Nanobody edits against relaxosome protein TraY

The target was TraY from Photobacterium profundum: MLNRTYMQKSKSDTYPTSHVTCFLSSFANKLLEESIGRSKRSKKKEAEIRLADHLDRYTLIPKSKCQYDSENIEYPSSHVTCFLAPTENELLDKTIVGLNPSKKQEAAKRLTEHLIEFISISELGNATKR

The starting binder was this nanobody (VHH): QVQLVESGGGLVQAGGSLRLSCVVSGSTVRILAMGWYRQAPGKQRELVAAITARGTPVYVDSVKGRFTISKDNAKKTVYLQMNSLKPEDTADYFCNLIYRAGGLYSVWGQGTQVTVSS

Structure prediction before any mutation:
Amino acid sequence: MLNRTYMQKSKSDTYPTSHVTCFLSSFANKLLEESIGRSKRSKKKEAEIRLADHLDRYTLIPKSKCQYDSENIEYPSSHVTCFLAPTENELLDKTIVGLNPSKKQEAAKRLTEHLIEFISISELGNATKR
Amino acid sequence: QVQLVESGGGLVQAGGSLRLSCVVSGSTVRILAMGWYRQAPGKQRELVAAITARGTPVYVDSVKGRFTISKDNAKKTVYLQMNSLKPEDTADYFCNLIYRAGGLYSVWGQGTQVTVSS
């Protein structure tokens, strides 16, 4: 809920931050676990760097009828909550405008595609294709 | 327009072997990964093994050393060699394809039943 006080302060504010929980298939989670074994980052940090890189690479990926499905019903369901800085949060929000995926689903799809496509990524965003 | 056809399921005694095949037809898309999942009665579908387009295999712990995933790019086919089968391997086995066509998509086969008798 926004009120007049918040709107007045937003004249000087950056785009808001957010958190998004990515539910991962067992396959995507296996790739993520192997990646953190190599990078030595936390699971959260690895996911955040990969999601941010995907958003930067694929800012204009329209999603009209995308089905990346039911692996999320697998026991045990895996998830990772990613912090989104203002730039990443804005990019993600723009991706889902006028489409019907949840923000959570879109983030999870982007992270999954990144894990499949890139074996590693540096802190500076230099990704190595598998 | 992408279609998956599984084959190779059946009834086998414990300790036996089966080889599952999954053929991709109609594909003009960038294949990212293929894999096998299984679903036993009353249970959720779970990953068994997957292989990336580059050929990197991934296995769940319960099948490591017994199952081998491989692919033949010329035939657009992924295989699951299942050795030392156990009654707990009894399930419907489903082929999955993950591909890129503007975004990330997946498609499933119809499944093939594997029954391991004691």

The site included hydrophobic target residues (F27, I116), acidic ones (E34, E113, E117), basic ones (K30, R130) and the stretch from S64 to Y75. Numbering is sequential along each chain and follows no antibody scheme. All structures and binding outcomes here were computed, not measured.

The first variant modeled was Y59Q/L104W, in CDR2 and CDR3, and it appeared to impair binding relative to the start. Neither design could be placed reliably on the target, so contacts could not explain the difference. Both edits were dropped.

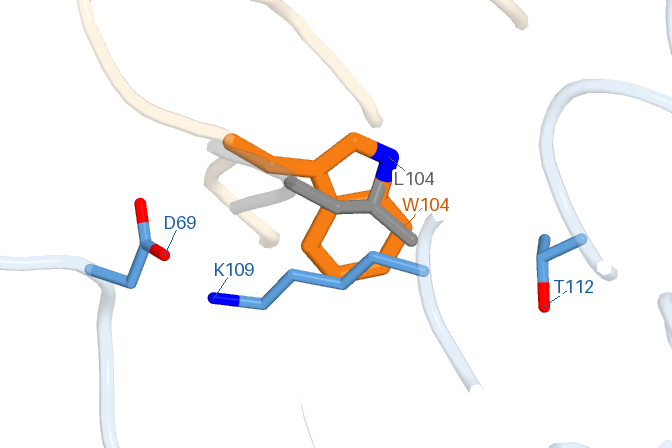
L104W is shown near target D69, K109 and T112, with the old binder laid onto the new pose, the old side chain gray, the new one orange and target residues blue. Here and below, any dashes link polar atoms that lie close in one sampled model; the text follows the consensus of the predictions, so the two can differ.

The R54W/L104M variant was expected to bind far more tightly than the start. A defined pose emerged, with W54 in CDR2 lying against target R130 and hydrogen bonding to its backbone. M104 paired backbones with target Y68 and nestled among Y68, E113 and I116, a spot that plausibly suits a flexible, nonpolar chain. The edits were kept together, their separate contributions unknown.

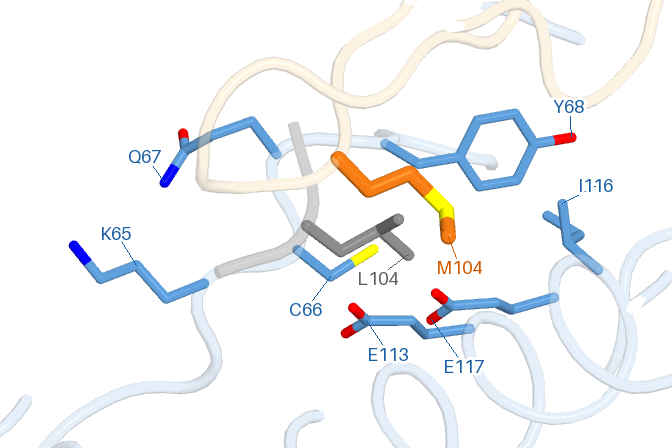
L104M is shown with target Y68, E113 and I116.

For T52Q/Y59D/I98T, the prediction was far looser binding than the best design so far. In CDR2, T52 had grazed target L31 and R130, and the backbone of Y59 had bonded to target K30. In CDR3, I98 had rested on target F27, Y68 and I116. The variant had no dependable pose and was discarded. A small, polar threonine may have served that hydrophobic patch poorly.

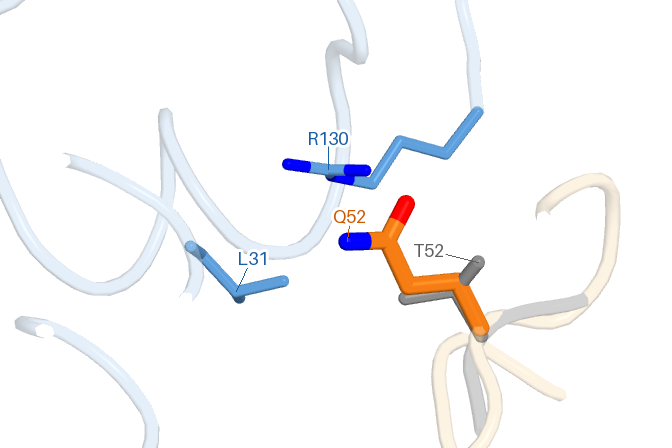
T52Q is laid onto the earlier pose beside target L31 and R130.

Under Y59A/R100P, the computed interaction was strongly disfavoured. The pose became uncertain, and neither edit was retained. R100 in CDR3 had formed a salt bridge with target E117, which proline cannot make, though removing the ring of Y59 may also have mattered.

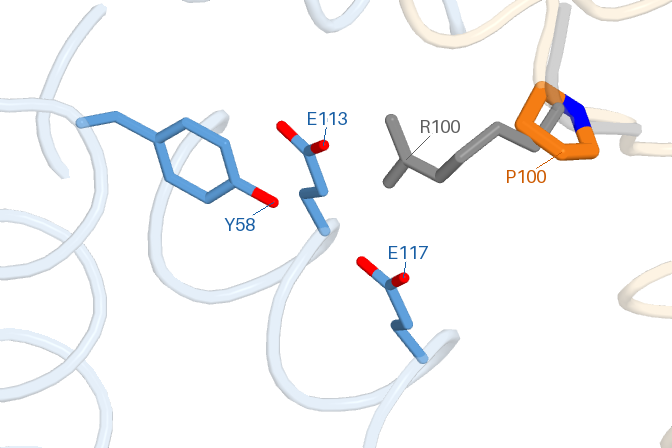
R100P is laid onto the earlier pose beside target Y58, E113 and E117.

The binder bearing Y59N/S106N was predicted to engage the target far less tightly, and was set aside. N106 in CDR3 met target Y68 as serine had, but N59 lost the backbone bond to target K30. Binder D61 also lost its salt bridge to K30, and framework W108 left target N72, suggesting a wider shift.

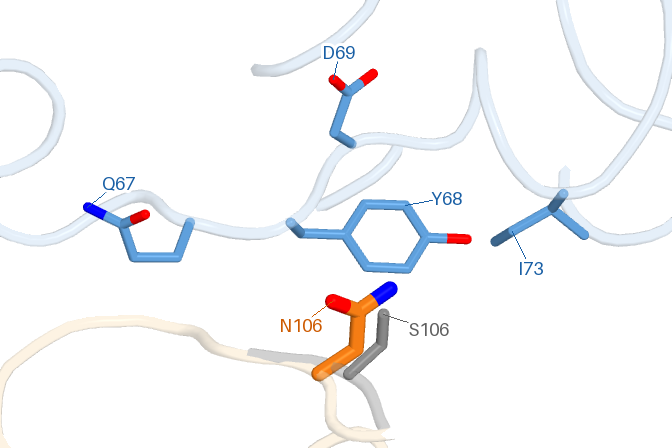
S106N is shown with target Q67, Y68, D69 and I73.

Modeled next, T56L/Y59M/G102E appeared to enhance binding. T56 in CDR2 had only skimmed target I119 and R130, whereas the longer leucine packed against target E34, perhaps along its nonpolar stem. M59 only brushed target K30, and position 102 in CDR3 had no steady contact before or after. L56 was thus a plausible but unproven contributor. All three edits were carried forward.

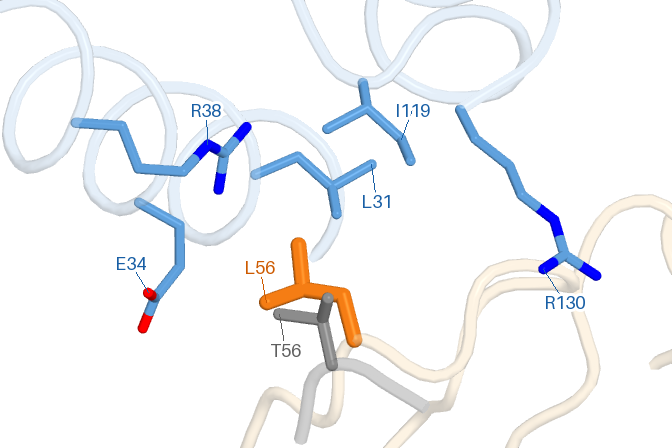
T56L is shown with target E34, I119 and R130.

The I98L/G103K variant, in CDR3, was expected to bind less tightly. I98 had touched target F27, Q67 and I116, but leucine kept only F27, hinting that the branching of isoleucine fitted better. K103 added just glancing contacts with the target loop. Gains elsewhere, including a salt bridge from R100 to target E113, did not compensate, and the pair was dropped.

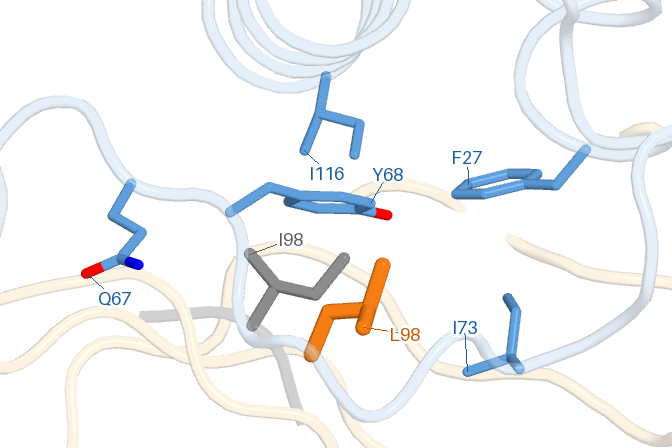
I98L is shown with target F27, Q67 and I116.

For W54D/S106K, the prediction was tighter binding. W54 had leaned on target I119 and R130, while the negatively charged aspartate formed a salt bridge with R130. K106 reached target Y68, where serine had scarcely met target K65. Binder L32 and T52 gained packing on target E117 and R130 respectively, although D61 lost its bridge to target K30. Charge pairing at 54 may have helped, and both edits stayed.

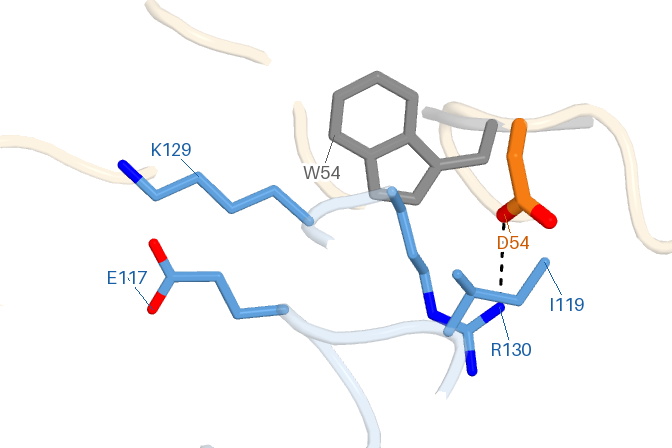
W54D is shown with target I119, K129 and R130.

Under R30F/V58P, the modeled interaction was heavily disfavoured. No reliable pose remained, and the variant was discarded. R30 in CDR1 had paired with target E117, despite the like charge of target K129 nearby, and V58 in CDR2 had rested against target F27 and K30. Phenylalanine cannot supply that salt bridge, and proline may have distorted the backbone.

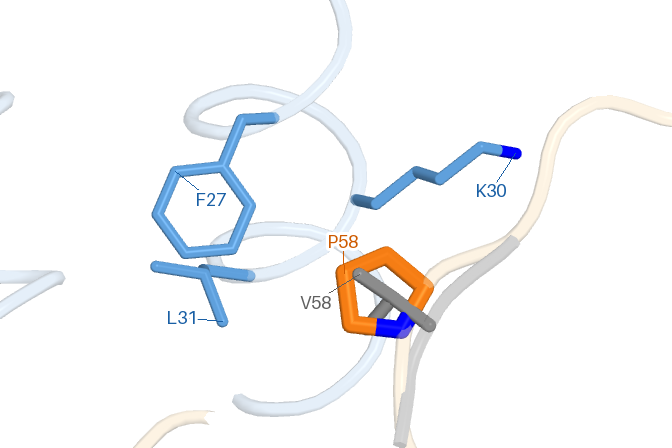
V58P is laid onto the earlier pose beside target F27, K30 and L31.

The binder bearing L32F/A50G/M59K was computed to hold the target far more weakly. It had no settled pose and was not kept. L32 in CDR1 had packed against target I116 and E117, A50 in CDR2 had met target F27, and the M59 backbone had by then bonded to target K30. Crowding at 32, a missing methyl at 50 and repulsion between lysines were all possible causes.

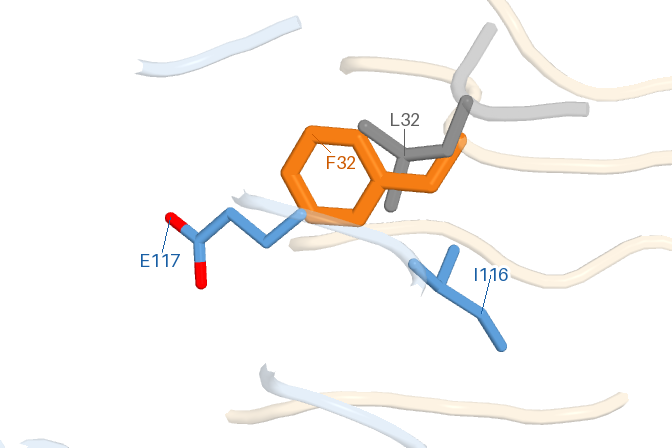
L32F is shown with target I116 and E117.

When D54E/G103N was modeled, binding appeared essentially unaffected. E54 preserved the salt bridge with target R130 and also reached target I119, while N103 touched target K65 where glycine had had no steady partner. Either acid seemed acceptable at 54, but the best design so far stayed as it was.

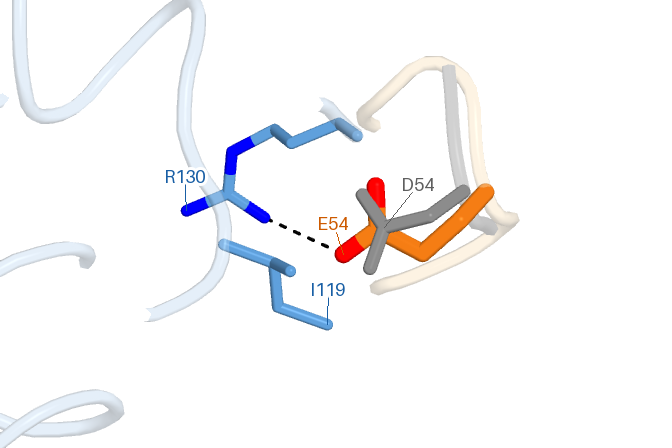
D54E is shown with target I119 and R130.

The T52K/L56P variant was expected to bind far less tightly. K52 traded threonine's contact with target R130 for packing on target L31 and I116 and bonds to the target backbone at L115 and I116. P56 lost target E34, D54 lost its salt bridge, and L32 left target E117. The long lysine or the rigid proline may have displaced CDR2, and both were dropped.

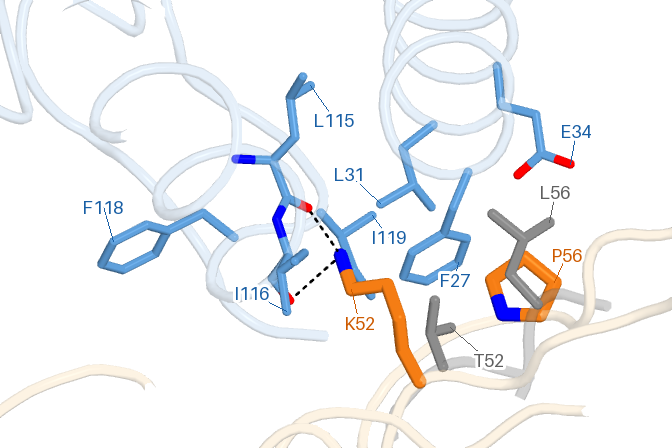
T52K/L56P is shown with target L31, E34, L115 and I116.

For A33I/A50V, in CDR1 and CDR2, the prediction was looser binding. Both larger side chains still met target F27, and I33 added target I116. However, framework L47 came away from target S26 and F27, and T52 from target R130. The extra bulk probably propped the surfaces apart, and the alanines stayed.

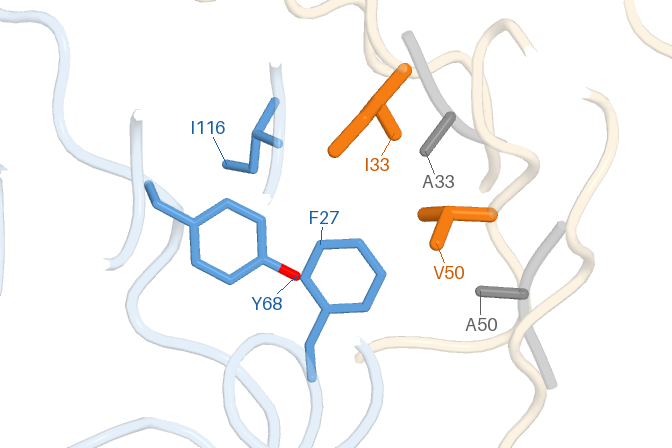
A33I/A50V is shown with target F27, Y68 and I116.

Under M59Y/K106T, the computed interaction was favoured. The restored Y59 kept the backbone bond to target K30. T106 still lay against target Y68 and added a backbone pairing with target C66, perhaps because threonine suits an extended chain. In the framework, Y37 gained target I73 and R45 bonded to the target backbone at N72 and I73, while L47 left target S26. Both edits were adopted.

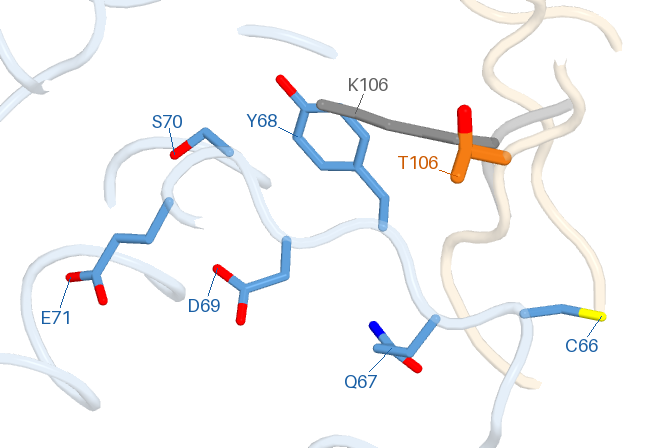
K106T is shown with target C66, Q67 and Y68.

The binder bearing D54Y/Y59D was predicted to engage far less tightly, and was discarded. Y54 spread over target E117, F118, I119 and R130 and bonded to the backbone of target L115, but gave up the salt bridge. L32 lost target E117, and R45 lost its bonds to the target backbone. D59 retained the bond to target K30, so its own contacts revealed no penalty.

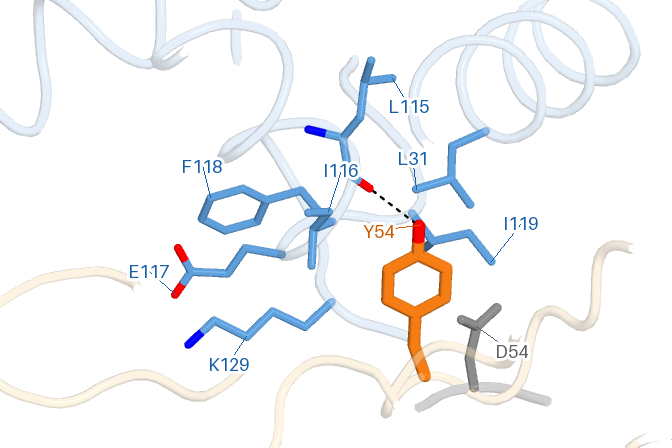
D54Y is shown with target L115, E117, F118 and I119.

As modeled, L56P/Y105L appeared to impair binding severely. P56 only grazed target E34. Y105 in CDR3 had spanned target S64, C66 and Q67, whereas the smaller leucine met S64 and K65. Binder R30, L32 and R45 also lost contacts, despite gains at Q44, L47 and T52. Either edit could have been responsible, and neither was kept.

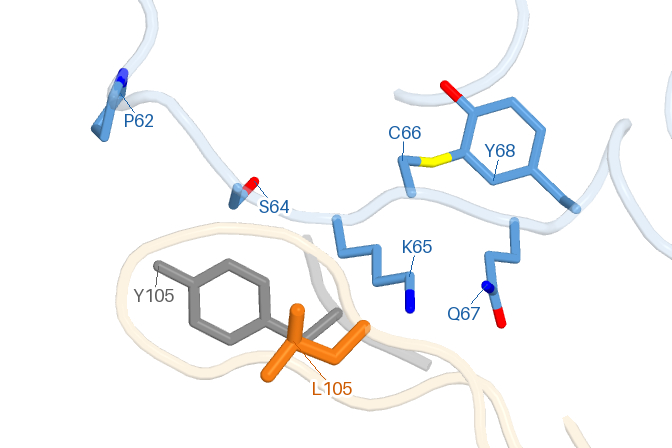
Y105L is shown with target S64, K65, C66 and Q67.

The best design overall carried R54D/T56L/G102E/L104M/S106T and was predicted to bind far better than the start, with a confidently modeled interface: QVQLVESGGGLVQAGGSLRLSCVVSGSTVRILAMGWYRQAPGKQRELVAAITADGLPVYVDSVKGRFTISKDNAKKTVYLQMNSLKPEDTADYFCNLIYRAEGMYTVWGQGTQVTVSS

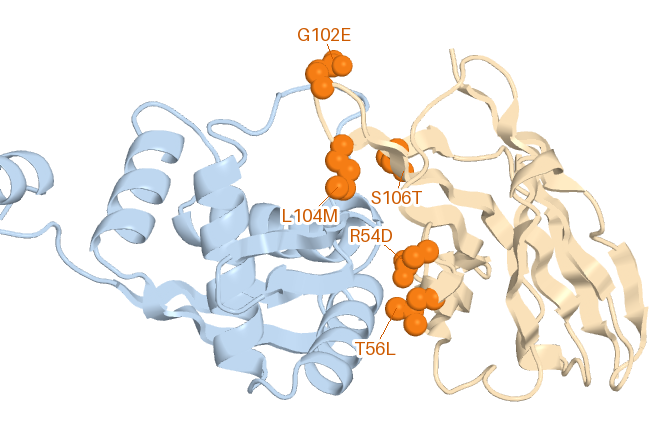
The final complex is shown with the target pale blue, the binder pale orange and side chains that differ from the start as orange spheres.

Against TraY, the predictions favored a close nonpolar fit around target F27 and I116, supplied by binder L32, L47, V58 and I98, with small alanines at 33 and 50. They favored an acid at binder 54 facing target R130, leucine at 56 against target E34, and arginines at 30 and 100 facing target E117. Along target S64 to Y68, they preferred a flexible M104, an aromatic Y105 and T106, with backbone pairing at 104 and 106 and framework support at target I73.

The changes to avoid, as far as combined edits could show, were prolines at binder 56, 58 or 100, extra bulk around target F27, and small, polar or charged replacements for tyrosine or methionine at 59. Added contacts did not improve predicted binding when the salt bridge to target R130 was lost.